# Minibinder replacements against chicken CREG1

The target was Protein CREG1 from Gallus gallus.

Target sequence: TIPPPEEAARMARFVLHNCDWGALATLSAQEGLRGRPFANIFSISDGAPGPGGGSGVPYLYLTDMEISVQDLEVNSNASLTVSLAQTPYCKKHRYDPQNPLCAHIIFCGSIVKVNDSEAALAKKALFTRHPEMESWPKDHNWFYAKFNITNIWVLDYFGGLKIVTPEEYYNVKP

Starting binder sequence: SSLSEEAEVLAYEYLKEYKKNGGDIEDKEALKKYLKEKLKEDGIDDDFVDEFVEDYVDWVEEFQ

Computed backbone of the complex, before any changes:
């Protein structure tokens, strides 16, 4: 069940868990675009899909061959946006993607590689949600990463943005 | 719970299989029947499966 909008931290966890992908913004390092905002789509996962929720940690599976990953090597700061517009929810309720009732979450922070102790967890979260990743070309040097969250902004109801701390976000109880 | 987590992982694999084989996820009763059968075949307690699948299919309808 979708959380009440006043429970902003719970809403942020809920929206992230129900999205298979997100929009990742980087500062472009490409010739001709240097320093410009660059938005791109990435598969994400914080665990197996289901009504029971996930960890809240957005994991990614990346290669240095990707333009956005090249940007991150110059400046690891990024934002990640997820929206219920990515699910059937908003269309079923006839909410325009820009309508606040079609909730979306903006995460600011940085992309970091996961260490060996966390790699198994990241792999399980990513490959369960995105099984085709197992067949991606091995010679692309894929690595596990996570979005290290420093700021969370929630738009889920009329009356403007709500700000959630990472502590509130990670302390959400099921 | 570990049982609830185990059930969600299995259900998601069966949901993907259902869709791959042409199943209509908008047909709630057909999907419930399929998931209940598969989860019970895995040996998960019948009463748990019945309740779990009701909640799971409601979630599918709204968010999958």
């Amino acid at each position: 069940t979708i959380p009440p909008p006043e429970e902003a931290a719970r809403m942020a966890r809920f929206v992230l868990h129900n999205c298979d992908w997100g929009a990742l913004a980087t500062l472009s390092a490409q010739e001709g675009l240097r320093g410009r905002p660059f938005a791109n789509i990435f598969s994400i996962s914080d665990g197996a899909p289901g009504p029971g929720g996930g960890s809240g940690v957005p994991y990614l599976y990346l290669t240095d061959m990707e333009i956005s990953v090249q940007d991150l090597e110059v400046n690891s700061n990024a934002s990640l946006t997820v929206s219920l517009a990515q699910t059937p929810y908003c269309k079923k309720h006839r909410y325009d993607p820009q309508n606040p009732l079609c909730a979306h979450i903006i995460f600011c922070g940085s992309i970091v590689k996961v260490n060996d102790s966390e790699a198994a967890l990241a792999k399980k979260a990513l490959f369960t949600r995105h099984p085709e990743m197992e067949s991606w070309p091995k010679d692309h040097n894929w690595f596990y990463a996570k979005f290290n969250i420093t700021n969370i902004w929630v738009l889920d109801y009329f009356g403007g943005l709500k700000i959630v701390t990472p502590e509130e976000y990670y302390n959400v109880k099921p | 719970s570990s049982l609830s987590e185990e059930a969600e992982v299995l259900a998601y694999e069966y949901l993907k299989e259902y869709k791959k084989n042409g199943g209509d996820i908008e047909d709630k009763e057909a999907l419930k029947k399929y998931l209940k059968e598969k989860l019970k075949e895995d040996g998960i307690d019948d009463d748990f499966v019945d309740e779990f699948v009701e909640d799971y299919v409601d979630w599918v309808e709204e968010f999958q």

Every structure and effect reported here was computed by a prediction model rather than measured.

## Round 1: D55S and E62T

The D55S and E62T replacements in the binder's third helix seemed to hurt predicted binding, so the starting design remained the baseline. Binder D55 had grazed target P51, whereas S55 made no lasting contact. Binder T62 kept a backbone hydrogen bond with target Y89 and packed against it, but lost the hydrogen bond from E62 to target H93. Either replacement could have caused the decline.

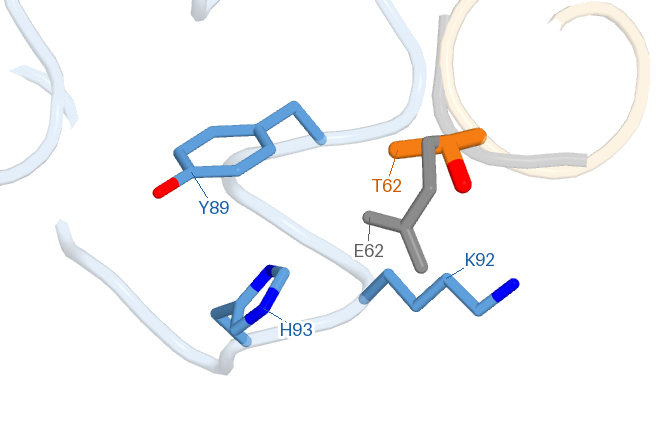
E62T beside target Y89, K92 and H93, with the old side chain gray, the new one orange and target residues blue. Only one of the repeated predictions is pictured each time, with dashes for its possible hydrogen bonds; the discussion ignores those that don't recur across predictions.

## Round 2: W59L

Given W59L in helix 3, the binder was predicted to bind far worse than the baseline. Binder W59 had hydrogen-bonded to target N18 and lain against the target loop at P49, G50 and P51. The leucine variant could not be placed reliably and was dropped. Leucine lacks both the broad ring and the NH donor of tryptophan, which probably explained the loss.

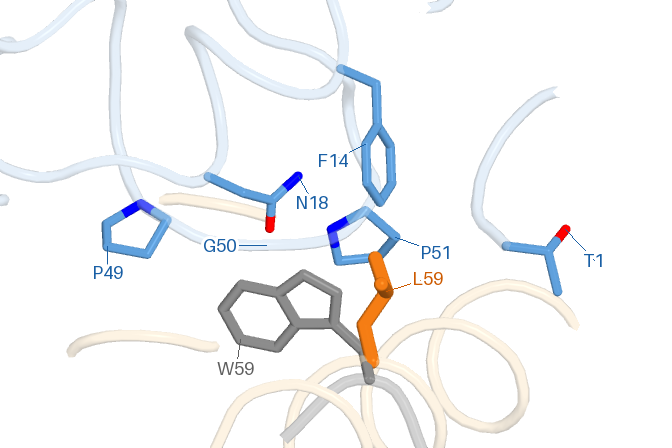
W59L with target F14, N18, P49, G50 and P51.

## Round 3: E8R and W59E

Following E8R and W59E, the target was expected to be bound far more weakly than by the baseline. Binder E8, in helix 1, had rested on target G50 and P51 and hydrogen-bonded to the G52 backbone, so both replacements altered residues touching the same loop. No trustworthy binding arrangement emerged, and both were discarded. Losing the tryptophan may have been enough, leaving the effect of E8R unknown.

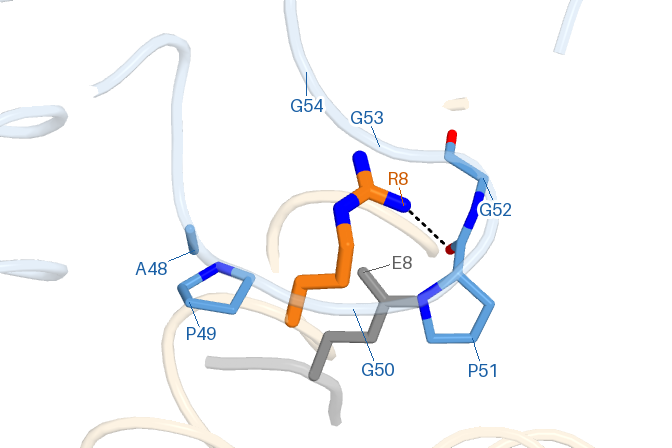
E8R alongside the target loop from A48 to G54.

## Round 4: F63T

The F63T variant's affinity was estimated to be lower than the baseline's. Binder F63, near the end of helix 3, had nestled against target F14, N18, L84 and Y89. With threonine, the binder's placement was uncertain. A small, polar side chain probably covered this largely hydrophobic patch poorly, and phenylalanine stayed.

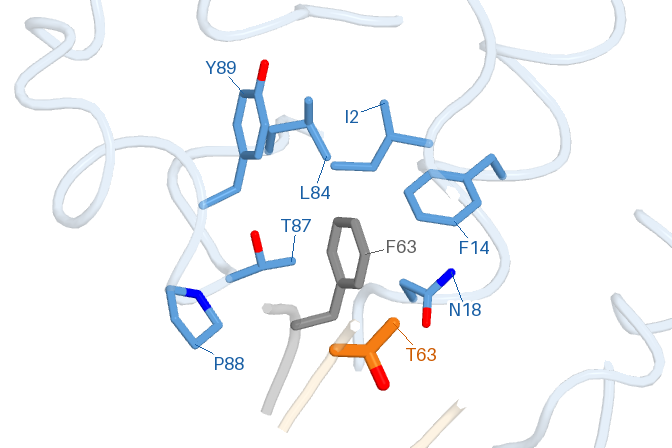
F63T among target residues including F14, N18, L84 and Y89.

## Round 5: S4I and E51D

The S4I and E51D replacements appeared to help predicted binding slightly, and both entered the baseline. Neither binder position, in helices 1 and 3 respectively, touched the target consistently before or after. Binder D55 now packed against target P51, but no direct contact of the new residues explained the gain.

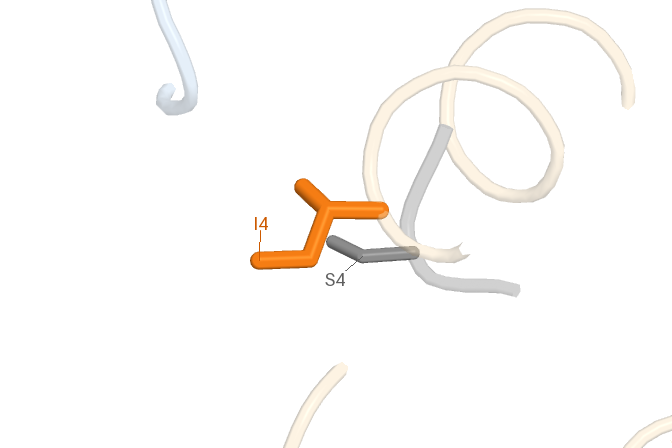
S4I, with no target residue near enough to be drawn.

## Round 6: D24S and E61D

With D24S and E61D, the binder was predicted to bind about as well as the baseline. Binder loop position 24 made no stable target contact in either form. In helix 3, D61 kept the backbone hydrogen bond to target K92 and added a salt bridge with it. Exposed charge pairs often yield little because water competes for them, which may have applied here. Neither replacement was kept.

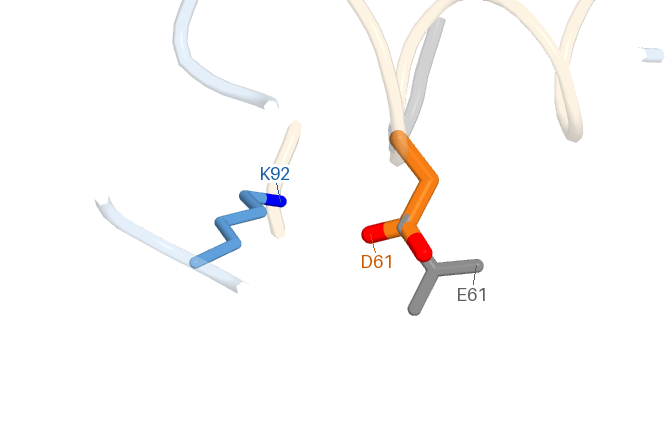
E61D next to target K92.

## Round 7: E8N and D55E

After E8N and D55E, the target was expected to be bound better than by the baseline. Binder E8 had contacted target G50 and hydrogen-bonded to the G52 backbone. N8 lay against target P49 and G50 and bonded to the P51 backbone instead, so a shorter, neutral amide may have suited this loop.

Binder E55 packed against target P51 as D55 had, while binder I4, V9 and Y56 gained contacts with target G52, A48 and G50, respectively. Both replacements were carried forward, although this round could not separate their effects.

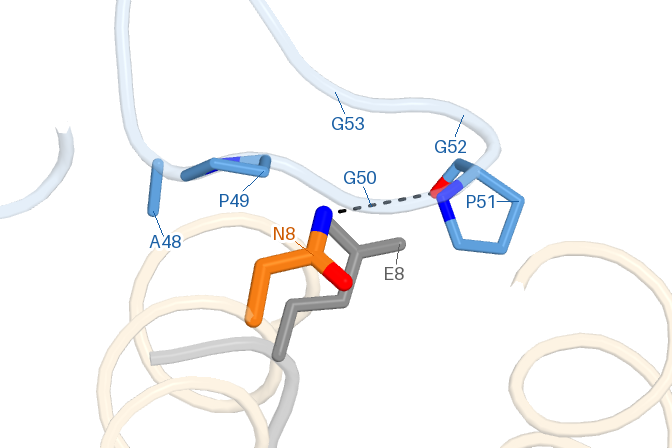
E8N beside the target loop from A48 to G53.

## Round 8: V9A

The V9A variant's affinity was estimated to be slightly higher than the baseline's. In binder helix 1, V9 had pressed against target A48 and K124, whereas A9 only brushed A48 and T128. Binder E5 gained a hydrogen bond to the target G54 backbone. The smaller side chain perhaps let the helix settle more comfortably against the loop, and it was retained.

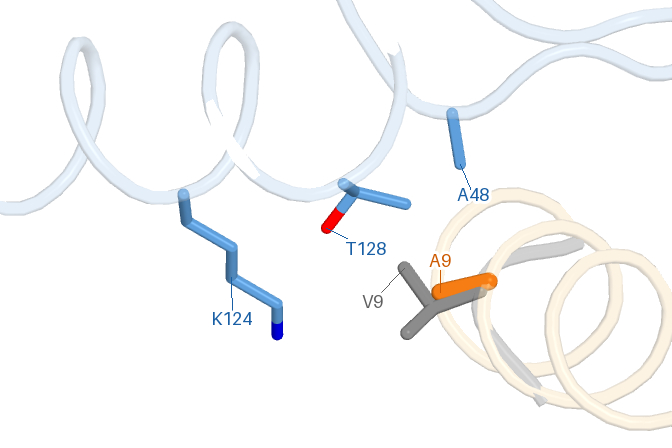
V9A with target A48, K124 and T128.

## Round 9: E13K

The E13K replacement in helix 1 seemed to help modelled binding and joined the baseline. Binder E13 had only skimmed target T128, and K13 had no persistent partner. Binder E5 gained packing against target A48 but lost its bond to G54. The charge reversal may have acted at longer range, but the contacts did not explain the improvement.

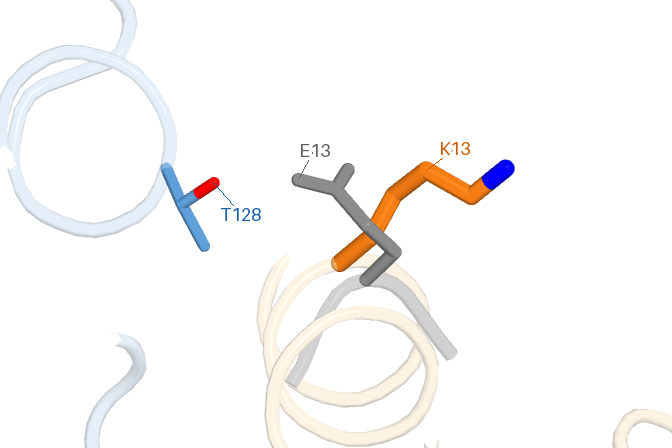
E13K near target T128.

## Round 10: E55D

Given E55D, the binder was predicted to bind much as the baseline did. The shorter acid in helix 3 hardly reached target P51, while binder E6 gained a salt bridge with target K124. E55 stayed, but the neutral reversal suggested that E8N had supplied most of the gain in round 7.

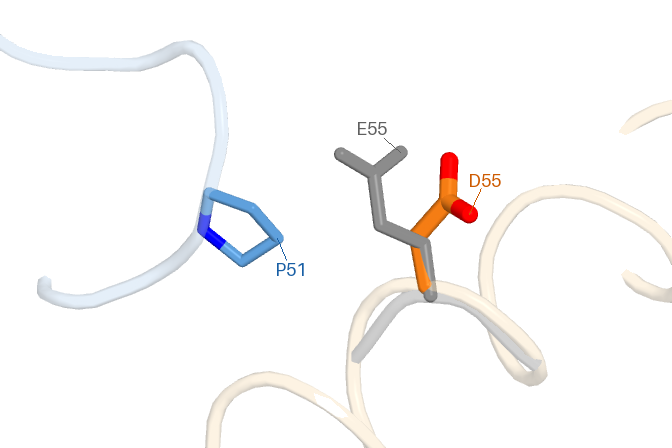
E55D beside target P51.

## Round 11: F63Y

Following F63Y, the target was expected to be bound about as well as by the baseline. Binder Y63 preserved the packing against target F14 and Y89 and added a hydrogen bond to the target I2 backbone. Set beside the threonine result, this suggested that the aromatic ring mattered more than an added hydroxyl. The baseline kept F63.

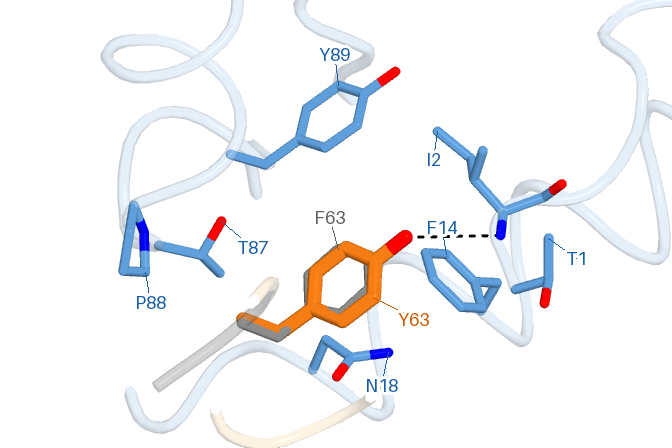
F63Y among target residues including I2, F14 and Y89.

## Round 12: D46P and E61D

The affinity of the variant with D46P and E61D, both in helix 3, was estimated to be close to the baseline's. Binder position 46 had no regular target partner as either residue. Binder D61 again added a salt bridge with target K92, again in a pair with no net benefit. Neither replacement was adopted.

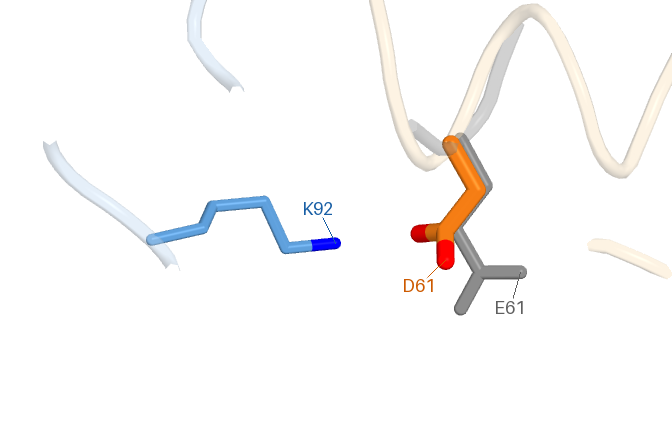
E61D and target K92.

## Round 13: K16L

The K16L replacement appeared to help computed binding slightly and was carried forward. Both side chains, in binder helix 1, rested on target P131, and nonpolar leucine plausibly made a better partner for the proline ring. Binder Y56 also gained a hydrogen bond to the target P49 backbone, which may have contributed.

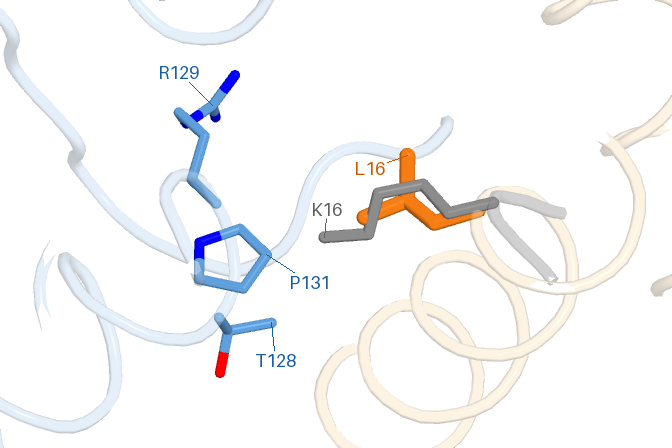
K16L with target T128, R129 and P131.

## Round 14: K36R

With K36R, the binder was predicted to bind much like the baseline. The replacement preserved a positive charge in binder helix 2, where neither residue engaged the target steadily, so it probably left the interface undisturbed. K36 remained.

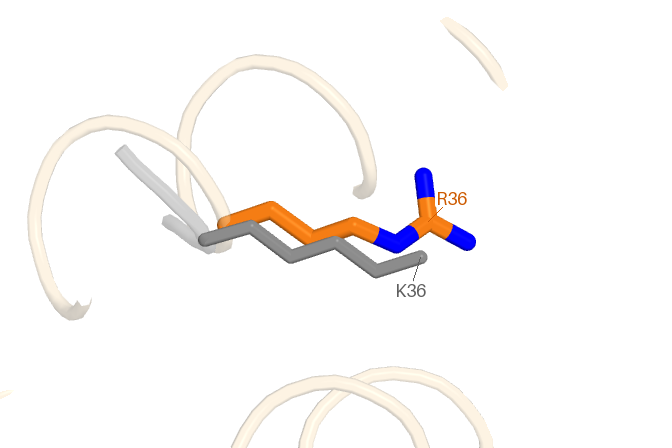
K36R, with no target residue close enough to show.

## Round 15: W59I

After W59I, the target was expected to be bound worse than by the baseline. Binder I59 still touched target P51 but lost the packing against P49 and G50 and the hydrogen bond to N18. Binder Y56 also lost its bond to the target P49 backbone. New contacts from binder I4, Y12 and F63 apparently could not make up for the missing ring, and W59 stayed.

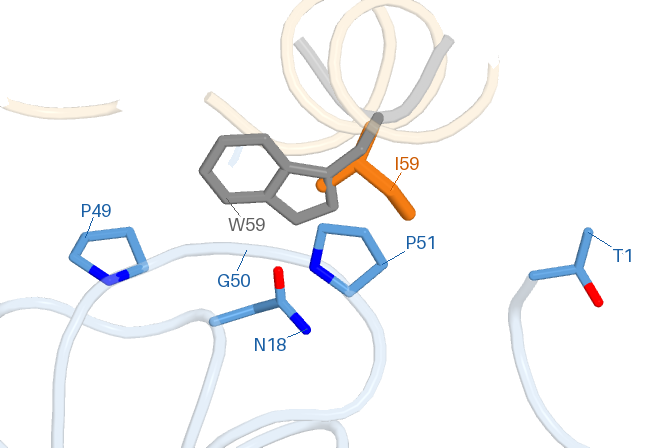
W59I with target N18, P49, G50 and P51.

## The final design

The best design came from round 13 and carried S4I, E8N, V9A, E13K, K16L, E51D and D55E. It was predicted to bind far better than the starting design, with a confidently modelled interface.

Final binder sequence: SSLIEEANALAYKYLLEYKKNGGDIEDKEALKKYLKEKLKEDGIDDDFVDDFVEEYVDWVEEFQ

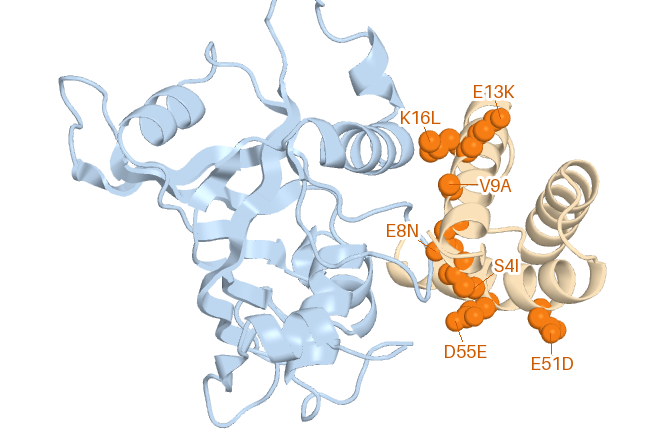
The whole final complex, with the target pale blue, the binder pale orange and side chains that differ from the start as orange spheres.

## What the predictions favored

The predictions favored a binder whose first and third helices held the target loop from A48 to P51. Binder position 59 called for tryptophan, which covered that loop while hydrogen-bonding to target N18. Binder position 8 appeared to suit a short, neutral amide that bonded to the target G50 and P51 backbone. Binder E5 and Y56 added bonds to the same loop's backbone, while either acid served at binder position 55.

Beyond the loop, binder position 63 favored an aromatic ring, phenylalanine or tyrosine, against target F14 and Y89. Binder Y12, never replaced, spanned target P49 and R129. The binder did slightly better with leucine at 16 against target P131 and with a small alanine at 9, and better with lysine than glutamate at 13 despite no steady contact.

The predictions argued against aliphatic side chains at binder position 59, threonine at 63, and the pairs E8R with W59E and D55S with E62T. They also gave little reason to pursue an extra salt bridge to target K92 or a hydrogen bond to target I2.